Engineer: The target is a deazaflavin-dependent oxidoreductase of the nitroreductase family, from Actinomycetes: MTDSSFRPERTYRPSRWRHIENVAMSTFTRAGLVPHSYLLATRGRRTGKIRRNPVLVVDLHGKRWLVAPYGSVGWVHNARAAGDVELSRRRDTRRYSIREVSAEEAGPVLRRYIELASATRRYFEASRNDPVERFVAEAGHHPVFELLPPT

The starting binder is a nanobody, numbered sequentially along its chain: QVQLVESGGGLVQAGGSLRLSCAASERISSLFSMGWFRQAPGKEREFVAAIVVRTGSTDYADSVKGRFTISRDNNKNTISLQMNSLKPEDTAVYYCAAKTFWGFPGPSDDYAHWGQGTQVTVSS

This is the structural model for those sequences.
């Protein structure tokens, strides 16, 4: 599988509109108005500053998971360095330890993820009707973390 | 899957007006944002206007500010683009696009749902 199929054509948008969208989405996520979505807080590994962004939390087999469909972006680096994250929804804020999972564990989670997150399906070669093995094969492009109780 | 269908394009003289409409196959209140983009021959697709469906917040490209107005109609399940004081450089195919709440895992640059486009031609 080549990287070209994971890099959809970018569409130019002004940075101001991106800001307006990001603020609105974060507000809706914090208010609990976006199903399955939480506001993720991570500590910047270099600055120590708290970074916040919305994420989708996958529920599967009694466990909860984070998925990074775009790969090792900023929040992924921060989460790996800290070993924990904070998730907020409505008035509930909780801290979790995280464990980055193997490709074999990630496969079922990624398949479930694309059922929930239709807009990001184009970042995946596999479709929701494909066997889990197709998602295992591309798990290296989509980091997955299990959410665990804090230590 | 969200389907989007544009209408209202056509030929108009410079200084004239057109109103584009975009119908969605789902209620637009279930979408996060919608917008209009355009592409002239030989040019990259460019942002024209967009709206956060639930709040009504909007933004416009500098080249169309004051001339174009994006609006929403939740009852008709559409967004519209009122284009006034049209210029020949507004000639392009205009596309409606939408983002769901789940297209936001990172850079938020990608609208996932697009219409087929409608031609707007402004003669001098």
């Amino acid at each position: 599988m080549t990287d070209s199929s994971f890099r959809p054509e970018r569409t130019y948008r002004p940075s101001r509109w991106r800001h307006i969208e990001n603020v609105a989405m974060s507000t809706f996520t914090r208010a609990g108005l976006v199903p399955h979505s939480y506001l993720l807080a991570t500590r910047g590994r270099r600055t120590g500053k708290i970074r916040r962004n919305p994420v989708l939390v996958v529920d599967l087999h009694g466990k909860r998971w984070l998925v990074a469909p775009y790969g090792s972006v900023g929040w992924v680096h921060n989460a790996r360095a800290a070993g924990d994250v904070e998730l907020s929804r409505r008035r509930d804020t909780r801290r979790y330890s995280i464990r980055e999972v193997s490709a074999e564990e990630a496969g079922p989670v990624l398949r479930r993820y694309i059922e929930l997150a239709s807009a990001t399906r184009r970042y995946f070669e596999a479709s929701r009707n494909d066997p889990v093995e197709r998602f295992v094969a591309e798990a290296g492009h989509h980091p997955v973390f299990e959410l665990l109780p804090p230590t | 899957q969200v389907q989007l269908v544009e209408s209202g394009g056509g030929l108009v003289q410079a200084g004239g007006s057109l109103r584009l409409s975009c119908a969605a196959s789902e209620r637009i209140s279930s979408l996060f944002s919608m917008g209009w983009f355009r592409q002239a021959p030989g040019k990259e697709r460019e942002f024209v206007a967009a709206i956060v469906v639930r709040t009504g917040s909007t933004d416009y490209a500098d080249s169309v500010k004051g001339r174009f107005t994006i609006s929403r109609d939740n009852n008709k399940n559409t967004i519209s683009l009122q284009m006034n004081s049209l210029k020949p450089e507004d000639t392009a195919v205009y596309y409606c696009a939408a983002k769901t709440f789940w297209g936001f895992p990172g850079p938020s640059d990608d609208y996932a749902h697009w219409g087929q486009g409608t031609q707007v031609t402004v003669s001098s």

Where does it sit?

Analyst: Against the target's helix bearing Trp17, Glu21, Met25 and Phe28, with the binder's CDR3 also reaching target Arg13, Pro54 and Tyr70. All structures and binding effects here are computed and would need experimental confirmation.

Engineer: Would you expect Phe32 to Gln, Thr58 to Ser and Pro107 to Thr to loosen its hold?

Analyst: Yes, the predicted hold loosens greatly, with no reliable placement. In CDR1, Phe32 lies against the target's Glu21, Ala24, Met25 and Phe28, a mostly greasy patch that probably suits glutamine poorly. Pro107's contact with target Tyr70 is also at stake, so blame is uncertain.

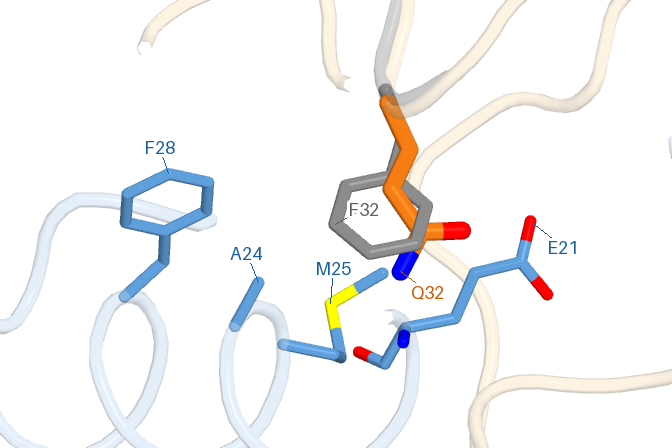
Phe32 to Gln, overlaid on the earlier pose near target Met25 and Phe28, with the old side chain gray, the new orange and target residues blue. Throughout, dashed lines are the polar contacts of just the one model drawn; the text follows the consensus of the predictions, so the two can differ.

Engineer: Categorise Arg54 to Tyr, Phe101 to Leu and Pro107 to Gly.

Analyst: Strongly affinity-reducing in prediction, with no trustworthy pose. Phe101 in CDR3 covers the target's Met25, Phe28 and Val34. Leucine may fill that space less well, while glycine at 107 could slacken the loop.

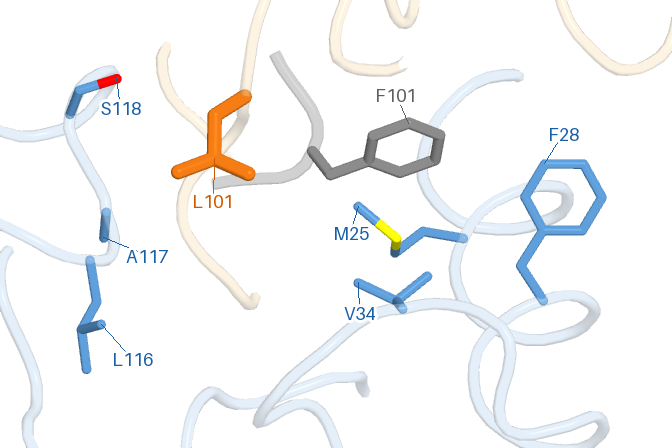
Phe101 to Leu beside target Met25, Phe28 and Val34.

Engineer: Do Phe32 to Thr, Asp59 to Tyr and Asp109 to Tyr make a better or worse binder?

Analyst: A far worse one, by prediction, and its position is unresolved. Asp59 forms a salt bridge with target Arg16, and Asp109 with target Arg13 and Arg18. Tyrosines cannot replace those charges, and Phe32's ring goes too.

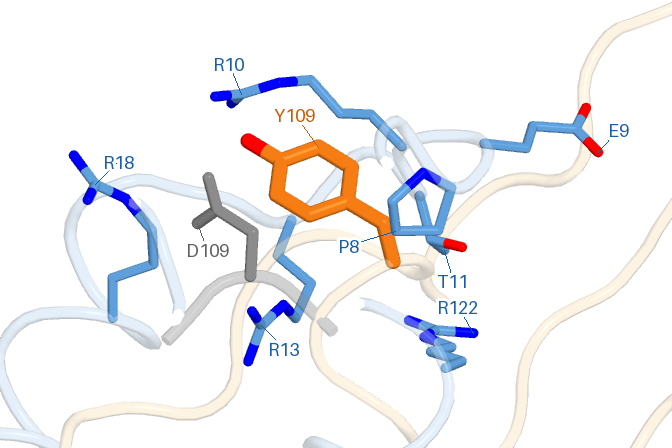
Asp109 to Tyr, overlaid on the earlier pose near target Arg13 and Arg18.

Engineer: After Phe104 to Met and Ser108 to Thr, how well does it bind?

Analyst: Probably about as well as before, so the starting design stays. Methionine keeps Phe104's contacts with target Met25 and Pro54 but loses Asn22. Thr108 adds a backbone hydrogen bond to target Tyr123, so small gains and losses may cancel.

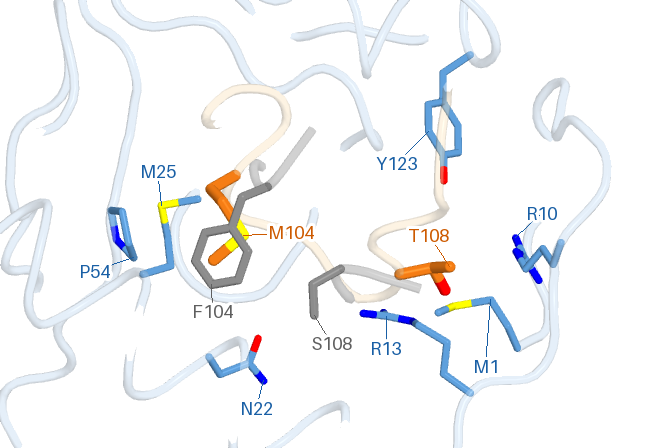
Phe104 to Met and Ser108 to Thr with target Met25, Pro54 and Tyr123.

Engineer: With Arg54 to Leu and Ser108 to Gly, does binding go down?

Analyst: No, predicted binding goes up, and this becomes the current lead. In CDR2, Arg54 only grazes target Phe28, whereas leucine rests against the ring, a natural hydrophobic pairing. Gly108 makes a backbone hydrogen bond to target Tyr123. Thr108 does that without a net gain, which hints at leucine's contribution without isolating it.

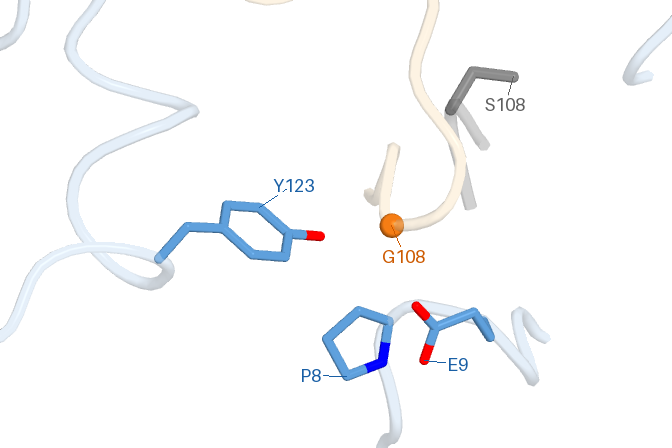
Ser108 to Gly near target Tyr123, with the old binder overlaid on the new pose.

Engineer: Do Ser33 to Asn, Asp59 to Pro and Gly106 to Gln disrupt association?

Analyst: Yes, modelled association is severely disrupted, leaving no dependable pose. Ser33 hydrogen-bonds to target Glu21, and asparagine may not fit the same geometry. Proline removes the salt bridge to target Arg16 and could distort the binder's strand.

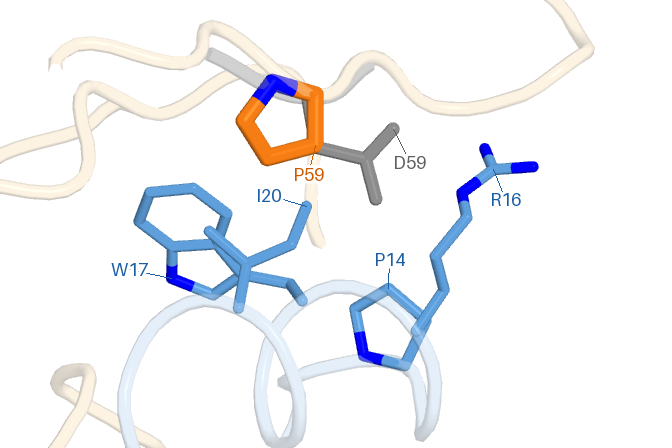
Asp59 to Pro, overlaid on the earlier pose near target Arg16, Trp17 and Ile20.

Engineer: Would Thr100 to Ser, Trp102 to Pro and Gly103 to His loosen the hold?

Analyst: No, the predicted hold tightens, and all three enter the current lead. Proline gives up Trp102's contacts with target Pro35, Leu56 and Ala117, while His103 gains target Met25 and Ser100 stays peripheral. The binder shifts, so a reshaped CDR3 may matter more than any single contact.

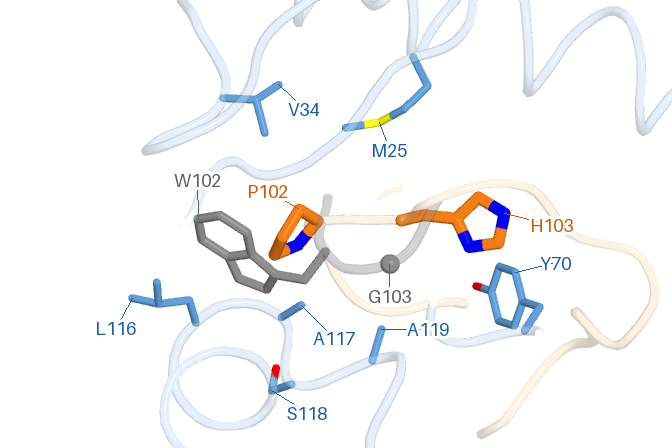
Trp102 to Pro and Gly103 to His near target Met25, Val34 and Ala117.

Engineer: How would you categorise Thr58 to Asn, Asp59 to Arg and Phe104 to Asn?

Analyst: As sharply affinity-reducing in the prediction, which finds no convincing placement. Arg59 would face target Arg16, turning attraction into repulsion. Phe104 now lies along the target's Pro54, Val55 and Leu56, a nonpolar surface that probably suits asparagine badly.

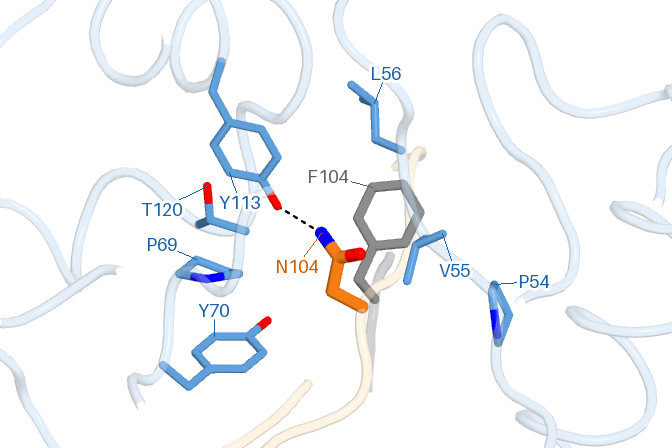
Phe104 to Asn beside target Pro54, Val55, Leu56 and Tyr70.

Engineer: Is the binder better or worse with Ser33 to Thr and Leu54 to Ile?

Analyst: Predicted to be worse. Both keep their target partners, Glu21 and Phe28 respectively, but the pose moves. Despite new contacts elsewhere, binder Phe32, Phe47 and Val52 each lose one with the helix. Branching close to the backbone may disturb the fit.

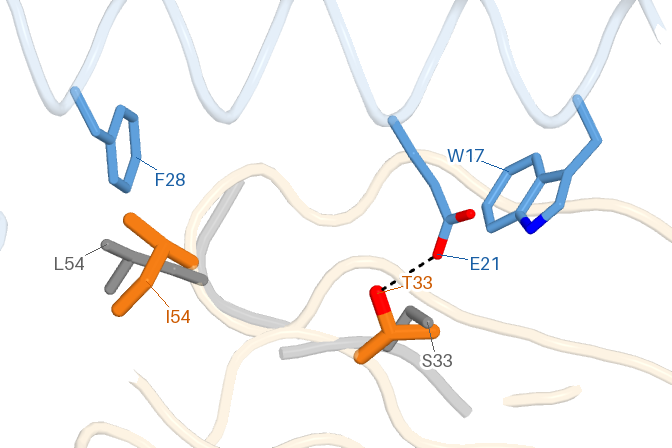
Ser33 to Thr and Leu54 to Ile with target Glu21 and Phe28.

Engineer: How well does it bind after Val52 to Ile and Pro105 to Arg?

Analyst: Probably less well. Ile52 keeps target Trp17, Ala24 and Phe28 and adds Glu21. Arg105 hydrogen-bonds to target Asn22, but leaves Pro54 and approaches the like-charged Arg18. The binder shifts and its Phe104 loses target Pro54 and Leu56, which may outweigh the gains.

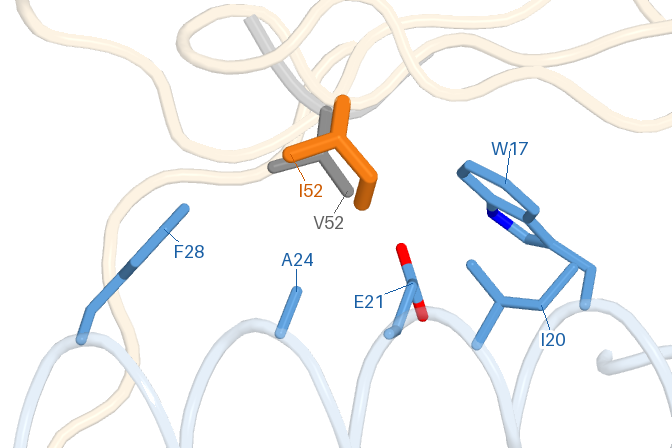
Val52 to Ile among target Trp17, Glu21, Ala24 and Phe28.

Engineer: Does binding fall with Thr55 to Tyr, Asp109 to Tyr and Tyr111 to Arg?

Analyst: Yes, it is predicted to fall steeply, with no settled pose. Tyr111 hydrogen-bonds to target Trp17 and Glu21, which arginine may not reproduce. Tyr55 could crowd target Phe28, where threonine fits. Asp109 makes only marginal contact in this lead.

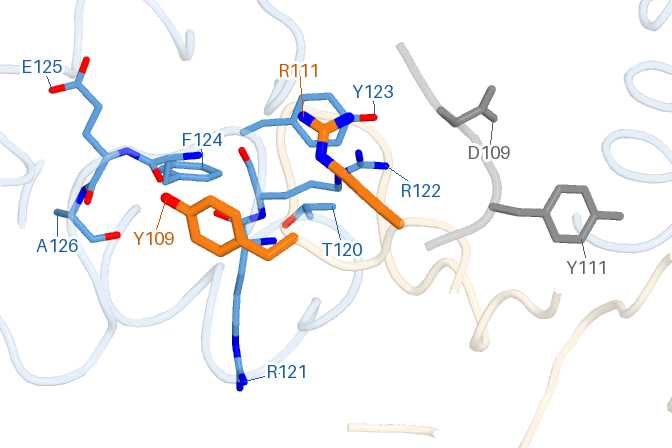
Asp109 to Tyr and Tyr111 to Arg, overlaid on the earlier pose near target Arg122 and Tyr123.

Engineer: Is association disrupted by Ser100 to Gly and Tyr111 to Leu?

Analyst: Yes, severely in the model, and the arrangement becomes uncertain. Ser100 merely brushes target Ala119, so the likelier cause is leucine's inability to hydrogen-bond to target Trp17 and Glu21. Glycine could also destabilise the loop.

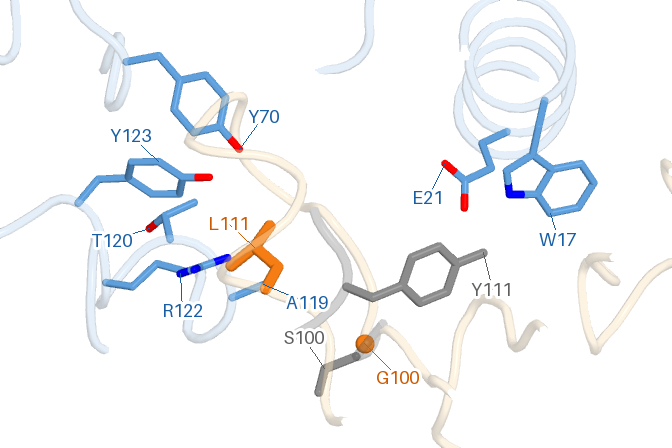
Tyr111 to Leu and Ser100 to Gly, overlaid on the earlier pose near target Trp17, Glu21 and Ala119.

Engineer: Would you expect a looser hold from Val52 to Trp and Pro107 to Met?

Analyst: Yes, a much looser one is predicted, without a credible pose. Val52 nestles among target Trp17, Ala24 and Phe28, probably too tight a space for tryptophan. Methionine also removes the rigid proline resting on target Tyr70 and Val73.

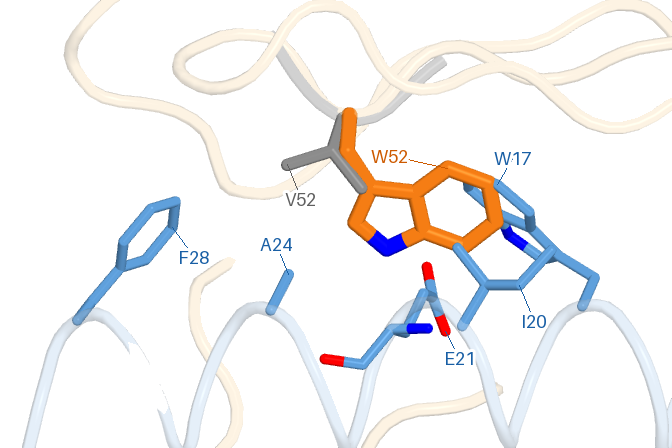
Val52 to Trp, overlaid on the earlier pose near target Trp17, Ala24 and Phe28.

Engineer: Which category fits Thr55 to Ile and Gly108 to Pro?

Analyst: Affinity-reducing, as computed. Ile55 still meets target Phe28, but Pro108 loses the backbone hydrogen bond to target Tyr123. Proline restricts the backbone and lacks an amide hydrogen, which may explain this. The pose shifts, and binder Pro107 leaves target Val73.

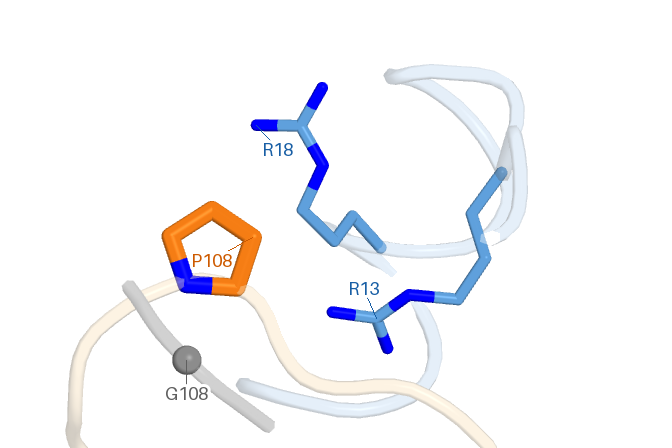
Gly108 to Pro near target Arg13 and Arg18, with the old binder overlaid on the new pose.

Engineer: Better or worse with Val52 to Phe, Phe101 to Trp and Pro102 to Ser?

Analyst: Worse, by prediction. Ser102 reaches target Ala117, but Trp101 loses Met25, and Phe52 trades Phe28 for Ile20 and Glu21. Binder Leu54 and Thr55 also leave target Phe28. The larger rings seem to displace the binder, and new framework contacts apparently cannot compensate.

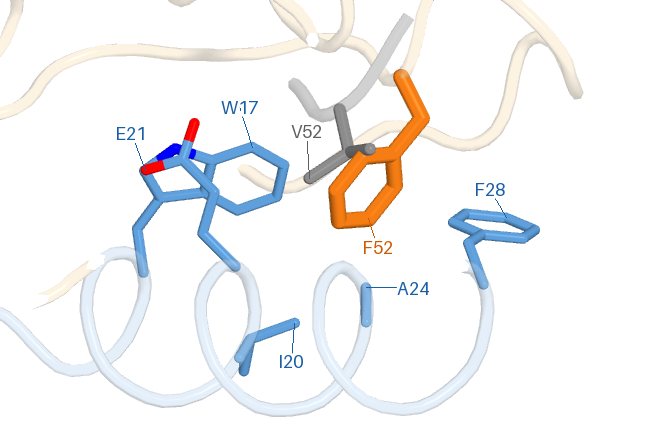
Val52 to Phe among target Trp17, Ile20, Ala24 and Phe28.

Engineer: After Thr58 to Asp and Ala112 to Asn, how well does it bind?

Analyst: Probably better, and both join the current lead. Asn112 contacts target Ala119 where alanine has no steady partner, and framework Phe37 and Phe47 regain target Thr11 and Pro14. Like threonine, Asp58 only skims target Trp17 and Ile20. Its charge might suit this arginine-rich region, but the contacts do not show that.

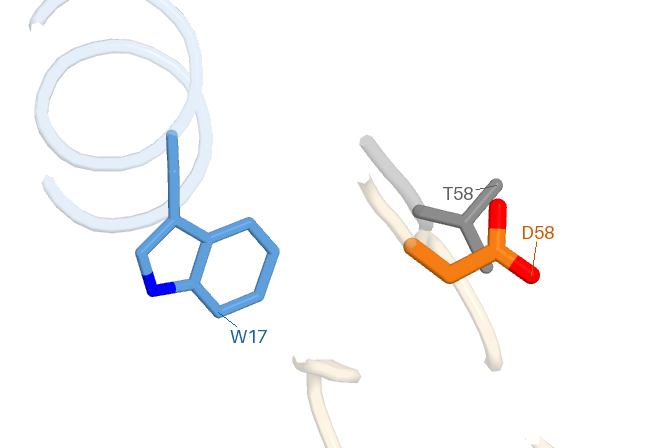
Thr58 to Asp near target Trp17.

Engineer: Do Pro105 to Leu and Asp110 to Val bring binding down?

Analyst: Yes, predicted binding drops a long way. Asp110 hydrogen-bonds to target Thr11 and forms a salt bridge with Arg122; valine loses both and meets only Glu9. Leu105 gives up proline's close fit with target Asn22 and Pro54. The pose shifts, and binder His103 loses its hydrogen bond to Asn22.

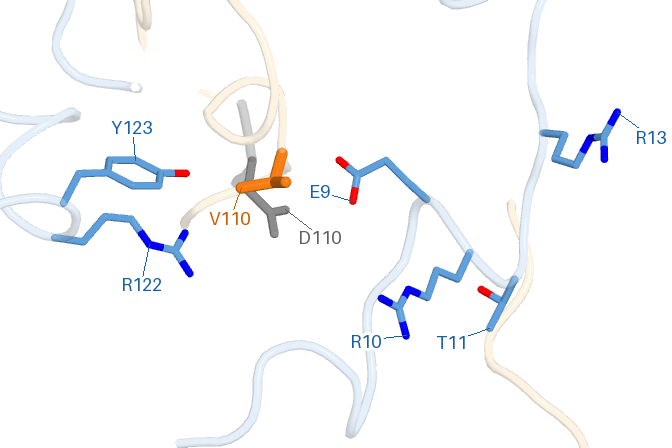
Asp110 to Val near target Glu9, Thr11 and Arg122.

Engineer: Which design comes out best overall?

Analyst: The one carrying Leu54, Asp58, Ser100, Pro102, His103, Gly108 and Asn112, predicted to bind far better than the start, with a confidently modelled interface: QVQLVESGGGLVQAGGSLRLSCAASERISSLFSMGWFRQAPGKEREFVAAIVVLTGSDDYADSVKGRFTISRDNNKNTISLQMNSLKPEDTAVYYCAAKSFPHFPGPGDDYNHWGQGTQVTVSS

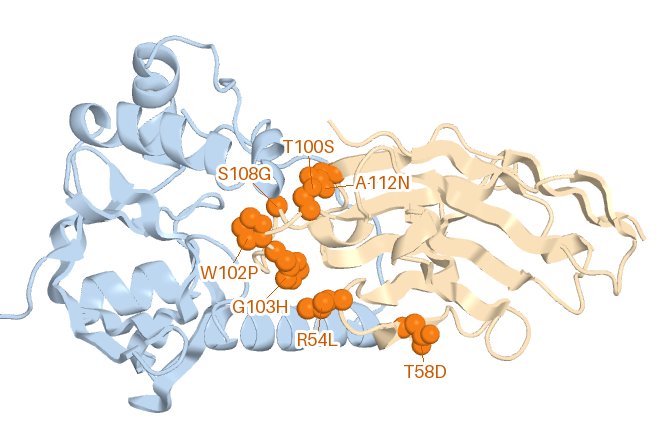
The whole final complex, with the target pale blue, the binder pale orange and side chains that differ from the start as orange spheres.

Engineer: What does this target want from a binder?

Analyst: Every step combines mutations, so individual roles remain inferences. The predictions favor snug hydrophobic cover for the target's helix from binder Phe32, Val52, Leu54 and Phe101, with His103 against target Met25 and Asn22. They favor a large nonpolar side chain at binder position 104 for the target's Pro54 to Leu56.

Around that core, they favor binder Asp59, Asp109 and Asp110 facing target Arg16, Arg13 and Arg122 respectively, plus hydrogen bonds from Ser33 to target Glu21 and Tyr111 to target Trp17. Binder prolines at 105 and 107 and glycine at 108 appear to suit the shape of CDR3. The predictions favor avoiding anything larger than valine at 52, polar replacements for the core phenylalanines, and the loss of those acids, those prolines or Tyr111.